# Reading a nanobody interface on a DUF86 protein

The nanobody studied here covers a mostly helical surface of a DUF86 domain-containing protein, along with a short loop that leads into one of the helices. Structures and binding changes alike come from a computational model, not from measurement.

Target: MRNDRIFIEHILISISAIESFIKDVDKNHFLKNRMIQSAIIREIEIIGEAAKNISKETRNKNRHIPWKQITGMRDQLIHHYFGVDLQLVWNTIVKAISPLKKQIENLRKELS

Starting nanobody: EVQLVESGGGLVQAGGSLRLSCVASGITIEENSIAWYRQPPGNERDWVATILGIFIEYADSVKGRFTVSRDNAKNTLYLQMNSLEPEDTATYYCWDTNDRIWGQGTLVTVSS

A model of the two together, with the target as the first chain:
Amino acid sequence: MRNDRIFIEHILISISAIESFIKDVDKNHFLKNRMIQSAIIREIEIIGEAAKNISKETRNKNRHIPWKQITGMRDQLIHHYFGVDLQLVWNTIVKAISPLKKQIENLRKELS
Amino acid sequence: EVQLVESGGGLVQAGGSLRLSCVASGITIEENSIAWYRQPPGNERDWVATILGIFIEYADSVKGRFTVSRDNAKNTLYLQMNSLEPEDTATYYCWDTNDRIWGQGTLVTVSS
């Protein structure tokens, strides 16, 4: 177990940070608030980097978790020519973060 | 009570297409992570695809030929299978990854 537990905790901490940042924040507020946007994008990058450091053994045993999508989130959200896709960032946090949190919590429990 | 019911399986010629459905009750597909698995005759279940929020990931063996989609109004997950090969012959299951509930399966037979 190559420190997988540590990186799993980093993912959960960053998810919790995102949840805190968007508490009482609607889509229009998010689209107009560069500070919130930057904070969320940074946490998404942390999640992706932590996921890259989880061992291949753990990732292969948990194929139902979309590891390639998670590790590649930053590249999906940032275009070479057009900057940050804020609509996609918003859709990611409102639709994917909660089910991802459930999956990573289950993974943490299994590794205990 | 969580239930998943697969349908749409059948006999199809190689090169053909088929669309499978997974109707969920007791959960909301949009808010959960659901995976497609398949079990070839005499073999273990193999992961096919996962949807988690906006994230969709496919096994390498089906990438480019299979597409996952959902209809939130019908609480239904779809697996569109194109360019079918005899090696795709299997019983196909949907799996609620969080509650660990399997559907009963739908048989797909691809003839040469």

Numbering is sequential along each chain, not by an antibody scheme. Every replacement is in the binder, and each mutant is built from and compared with the reference, the best design so far.

## CDR2 and CDR3 against the helices

What does F55→W do in CDR2?

Prediction: Affinity is expected to rise. F55 rests on target Q69 and M73; tryptophan keeps both and also reaches target I70, T92, A96 and L100. Its larger ring probably fills this largely nonpolar patch more completely. The mutant becomes the reference.

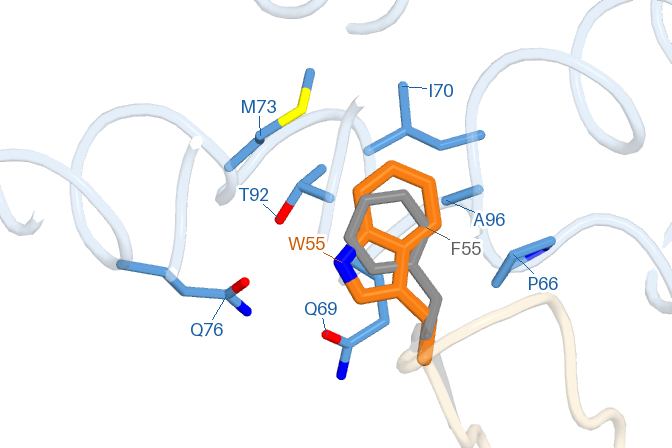
F55→W near target Q69, I70, M73, T92 and A96, with the old side chain gray, the new one orange and target residues blue. In every panel, a dashed line is a polar contact in that particular model; the text counts only contacts that most of the models share.

How does R100→N in CDR3 compare?

Prediction: Computed affinity is essentially unchanged. Arginine forms a salt bridge with target E110, whereas asparagine finds no lasting partner. The bridge seems to contribute little, and the reference keeps R100.

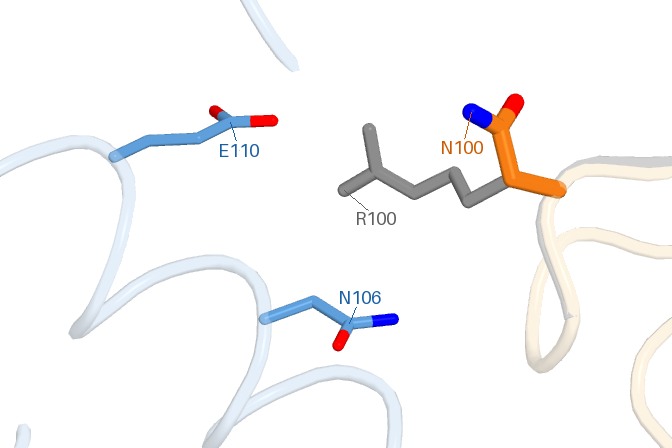
R100→N with target N106 and E110.

What follows from N98→Y, also in CDR3?

Prediction: This replacement is expected to reduce affinity. Tyrosine retains the contact with target K102 and the backbone hydrogen bond to target N106, and now lies against N106 too. Elsewhere, binder E30 and D46 lose salt bridges to target K95 and R63, and binder E57 loses its bond to the target Q69 backbone. Accommodating the ring may shift the whole nanobody. N98 stays.

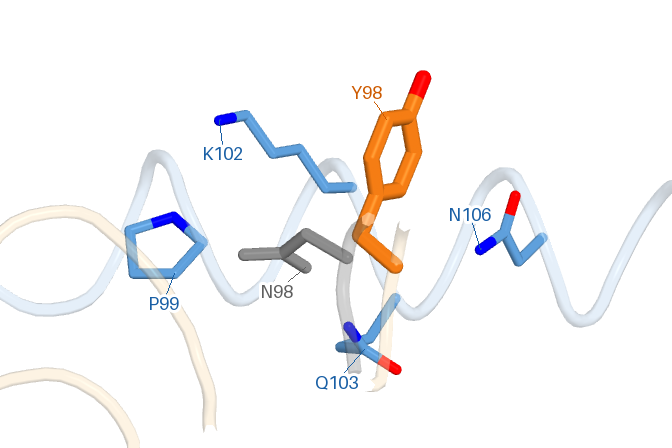
N98→Y among target P99, K102, Q103 and N106.

What happens with I54→D in CDR2?

Prediction: Modelled affinity rises. Isoleucine touches target T92 and K95; aspartate gives up T92 but forms a salt bridge with K95, a plausible source of the gain. Binder E30 loses its own bridge to that lysine and W55 leaves target L100, while binder S33 gains a hydrogen bond to target Q103 and E57 settles against target Q69. D54 joins W55 in the reference.

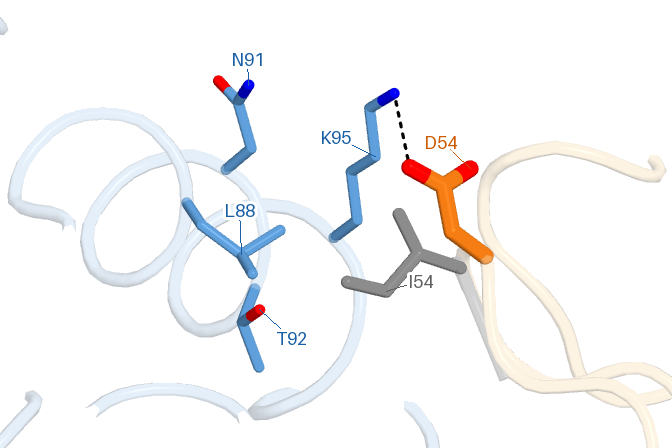
I54→D beside target L88, N91, T92 and K95.

How does the CDR3 pair N98→K/R100→D fare?

Prediction: Expected affinity falls. In the current reference, N98 hydrogen-bonds to the backbone of target P99. Lysine loses that bond and brings positive charge beside target K102, while aspartate at 100 loses the bridge to target E110. Either could be responsible, and neither is kept.

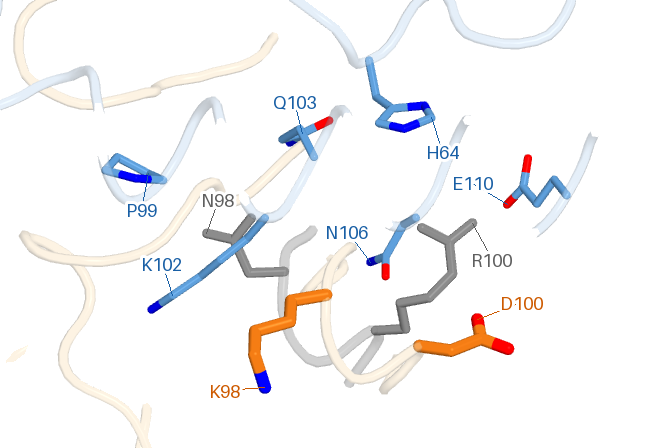
N98→K/R100→D with target P99, K102, N106 and E110.

## The target loop and its surroundings

What comes of S33→R/E57→K, in CDR1 and CDR2?

Prediction: Computed affinity drops sharply, and the model cannot place the nanobody reliably. In the reference, S33 bonds to target Q103, while E57 lies along target P66, K68 and Q69 and bonds to the backbone of W67 and K68. Arginine may be too bulky, and lysine cannot accept those hydrogen bonds, but their effects cannot be separated. The reference stands.

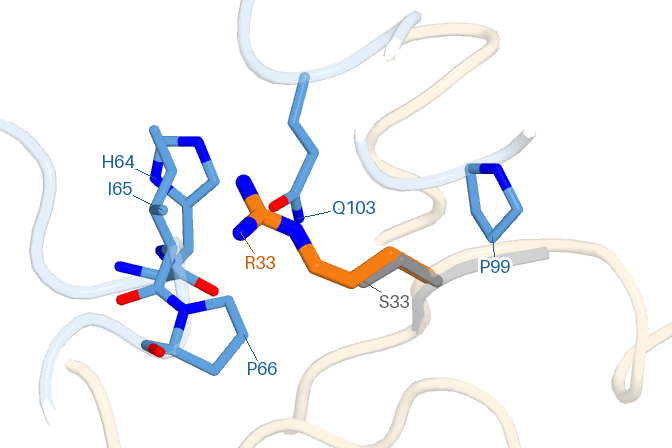
S33→R laid onto the earlier design's pose, near target H64, P66, P99 and Q103.

What about E57→T alone?

Prediction: The mutant is expected to have lower affinity. Threonine keeps only the contact with target P66, apparently too short to reach the backbone groups that glutamate binds. A new contact between binder W55 and target P66 does not compensate, so E57 stays.

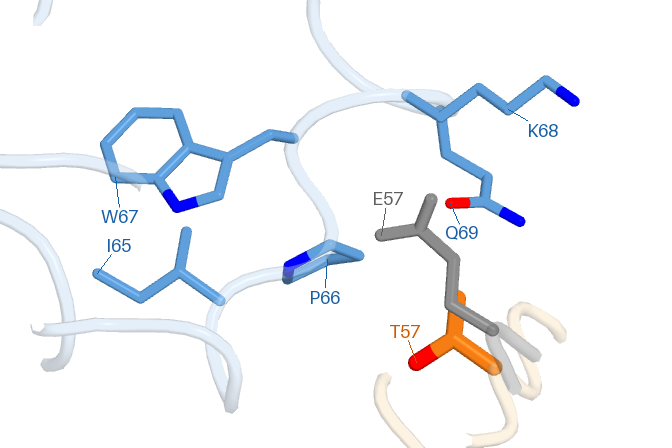
E57→T beside target P66, W67, K68 and Q69.

How does D54→Q/N98→T, spanning CDR2 and CDR3, perform?

Prediction: Modelled affinity declines. Glutamine trades the salt bridge with target K95 for a hydrogen bond to target T92. Threonine bonds to target Q103 but loses asparagine's bonds to target P99 and N106. Together the new bonds seem worth less than the old, and the pair is dropped.

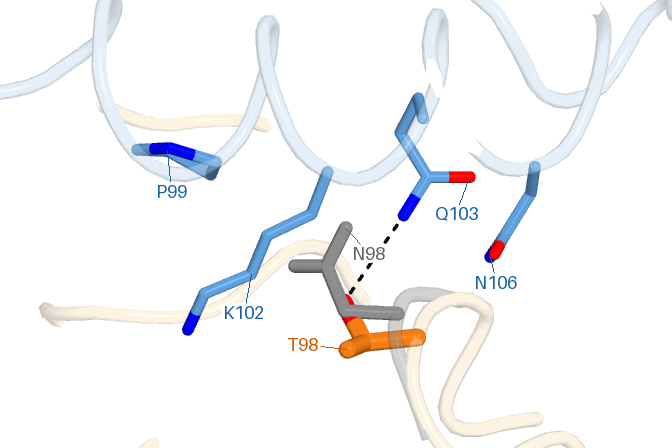
N98→T with target P99, K102, Q103 and N106.

What is the effect of T50→S/R100→K, in the same two loops?

Prediction: A large fall in affinity is expected. Yet serine, like threonine, touches target H64 and bonds to its backbone, and lysine preserves the bridge to target E110. Binder N98 does lose its bond to target P99, but the contacts do not explain so large a change. T50 and R100 remain.

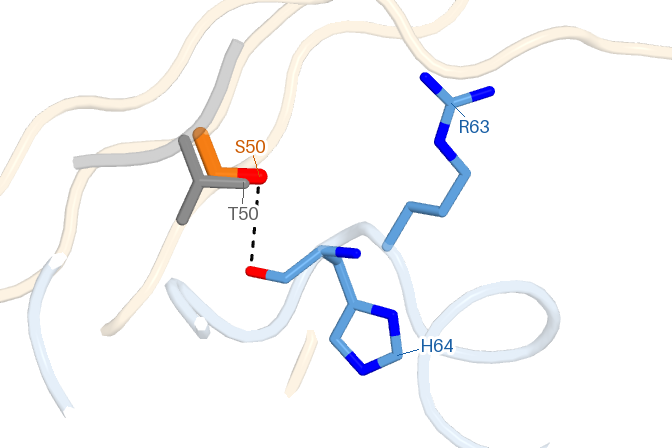
T50→S beside target R63 and H64.

Where does E57→L in CDR2 lead?

Prediction: Computed affinity falls steeply, with no dependable binding arrangement. Leucine offers bulk but cannot form glutamate's hydrogen bonds to the backbone of target W67 and K68. With the threonine and lysine mutants, this suggests that the site needs a long side chain ending in a hydrogen-bond acceptor. E57 is retained.

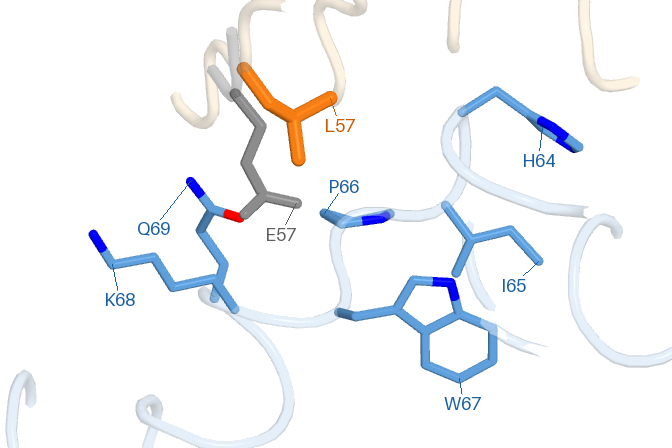
E57→L near target P66, W67, K68 and Q69.

## CDR1 and the neighboring loops

What does N32→V/S33→A do in CDR1?

Prediction: The pair is expected to enhance affinity. N32 grazes target P99 and K102, and valine grazes only P99. Alanine exchanges serine's hydrogen bond to target Q103 for simple packing, and binder R100 gains contact with target N106. Small nonpolar groups may seat the loop better, although neither replacement can be credited alone. Both enter the reference.

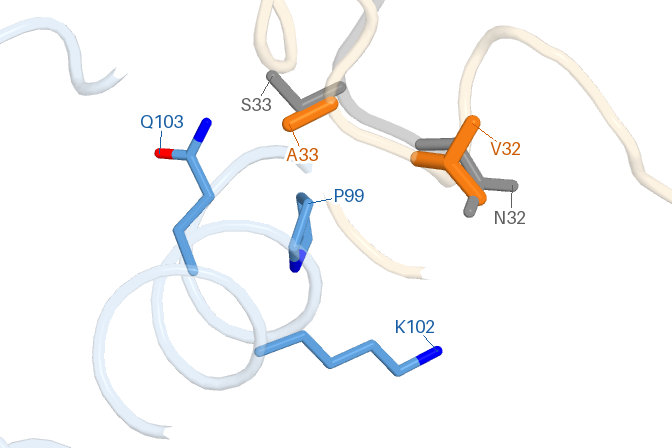
N32→V/S33→A with target P99, K102 and Q103.

How does N98→Q in CDR3 compare?

Prediction: Expected affinity goes down. Glutamine still touches target K102 but loses the packing on target P99 and the bonds to P99 and N106. Binder E57 and R100 also lose contact with target Q69 and N106, respectively. The same amide on a longer stem appears to fit less well, so N98 stays.

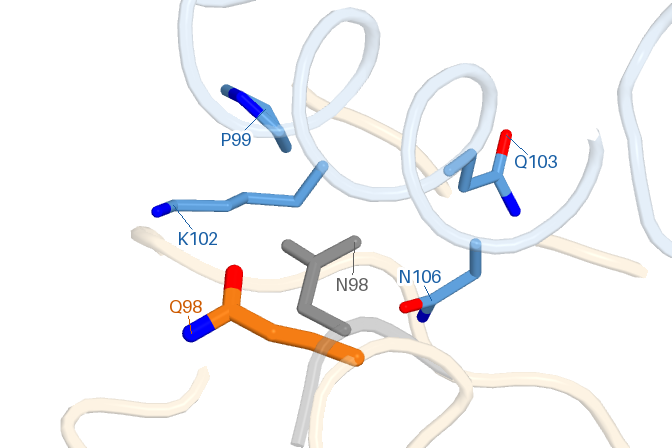
N98→Q among target P99, K102, Q103 and N106.

What results from G53→F/D54→N in CDR2?

Prediction: Modelled affinity falls. Glycine only brushes target K95, whereas phenylalanine covers target N91, T92, K95 and A96. However, neutral asparagine loses the K95 salt bridge and merely skims target L88, and binder W55 leaves target I70. The added surface may not repay these losses. Neither replacement is kept.

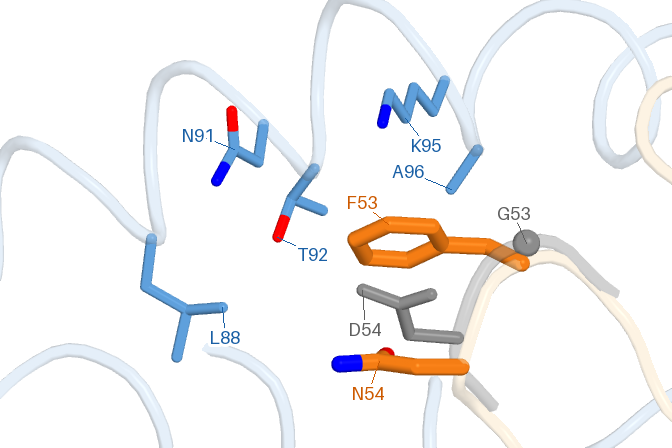
G53→F/D54→N with target L88, N91, T92, K95 and A96.

How does V32→F/I56→T, in CDR1 and CDR2, fare?

Prediction: It is expected to reduce affinity greatly. Phenylalanine loses valine's light touch on target P99, while position 56, previously just grazing target Q69, gains a backbone hydrogen bond to it. Binder T97 loses its backbone bond to target N106, and N98 loses its hold on target P99. The ring may displace CDR3, though threonine could also contribute. The reference is unchanged.

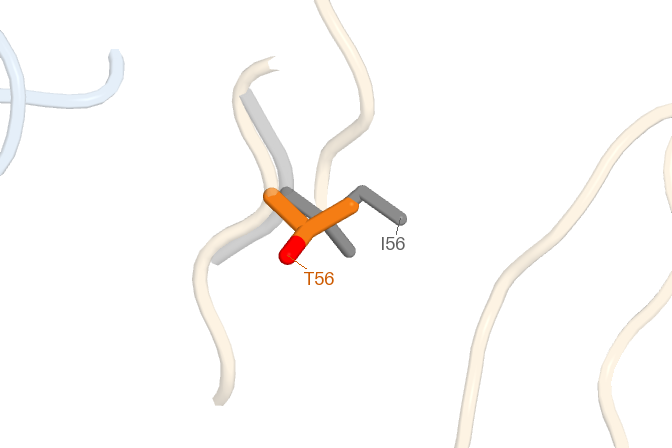
I56→T, with no target residue close enough to be drawn.

What happens with E31→T/W95→T, in CDR1 and CDR3?

Prediction: Computed affinity decreases. Position 31 hardly reaches target P99 with either side chain, but threonine at 95 loses tryptophan's contact with target H64. Binder L52 gains target Q103, while T97 and R100 lose contacts with target N106, and N98 its packing on target P99. Removing the large ring is the likelier cause, though it is not tested alone. The pair is set aside.

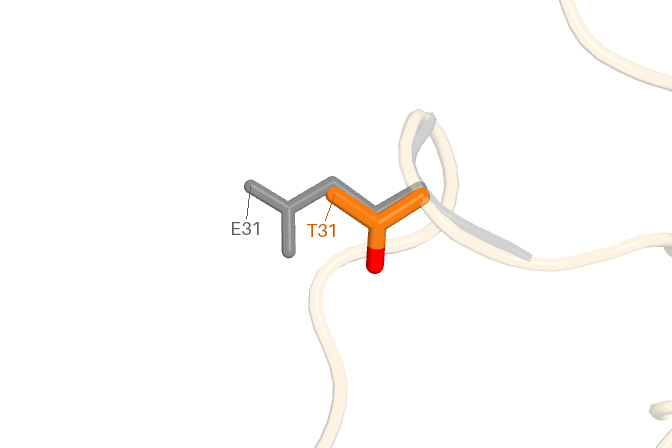
E31→T, with no target residue close enough to be drawn.

What does I34→M do in CDR1?

Prediction: Modelled affinity stays about level. Neither side chain makes lasting contact with the target, which probably explains the tolerance. Binder E57 loses its bond to the target W67 backbone without evident cost. The reference keeps I34.

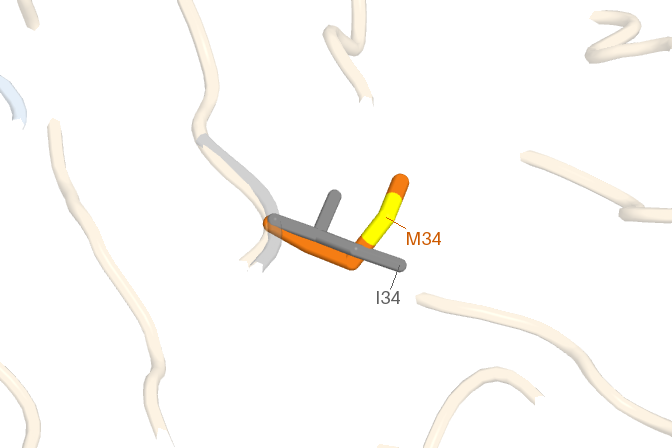
I34→M, with no target residue close enough to be drawn.

What follows from T97→S in CDR3?

Prediction: Affinity is expected to fall. Serine preserves threonine's contacts with target H64, Q103 and N106, but binder N98 and E57 lose bonds to the backbone of target P99 and W67. Threonine's methyl group may steady the loop, which the local contacts alone would not reveal. T97 stays.

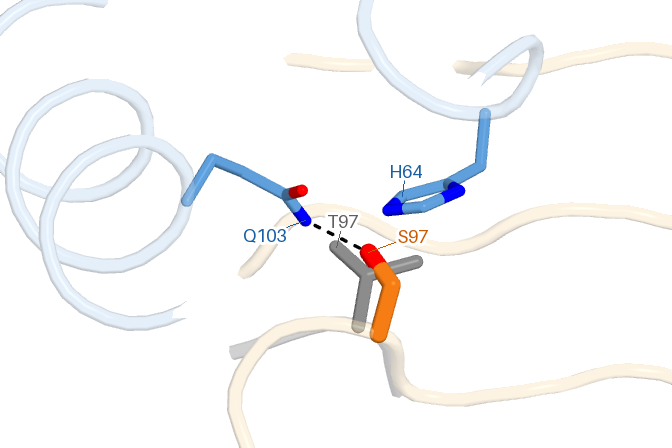
T97→S beside target H64 and Q103.

How does V32→M in CDR1 compare?

Prediction: This replacement is expected to reduce affinity. Methionine loses the slight contact with target P99. Binder T97 and R100 lose contacts with target N106, and E57 its bond to target W67. As with phenylalanine, a larger group here may disturb CDR3. V32 stays.

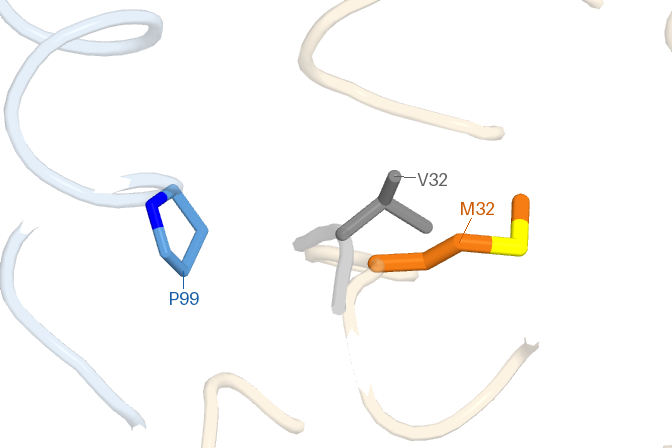
V32→M near target P99.

## What this target wants

The best design carries N32→V/S33→A/I54→D/F55→W. Its predicted affinity is far above that of the starting nanobody, and its interface is modelled with confidence.

Final nanobody: EVQLVESGGGLVQAGGSLRLSCVASGITIEEVAIAWYRQPPGNERDWVATILGDWIEYADSVKGRFTVSRDNAKNTLYLQMNSLEPEDTATYYCWDTNDRIWGQGTLVTVSS

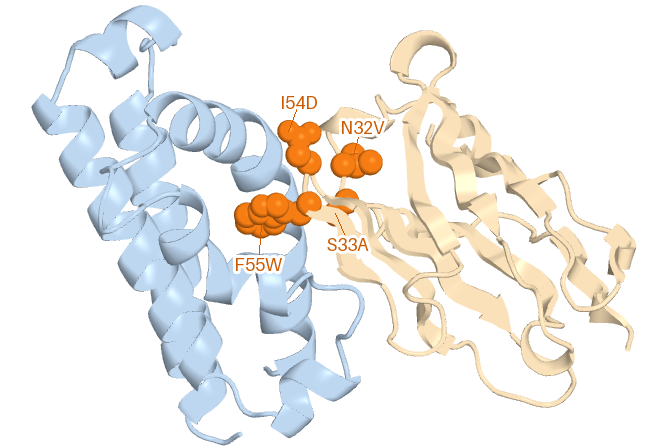
The final complex, with the target pale blue, the binder pale orange and side chains that differ from the start as orange spheres.

In binder CDR2, the predictions favor a large aromatic at 55 against target I70, M73 and A96, an acid at 54 facing target K95, and glutamate at 57 reaching the backbone of target W67, K68 and Q69. Binder L52, never varied, covers the nonpolar surface at target P66, A96, P99 and L100.

Around target H64, where framework residues Y37 and W47 also pack, they favor keeping binder T97 and probably T50 and W95. Binder N98 beside target P99 and K102 fares better than every alternative tried, and the small V32/A33 pair suits CDR1. The salt bridge from binder R100 to target E110 appears dispensable.

The predictions argue against bulk at binder positions 32 and 98, against a short or nonpolar side chain at 57, and probably against removing the charge at 54. They also discourage judging a replacement by its own contacts alone, since a local gain can come with losses across the interface.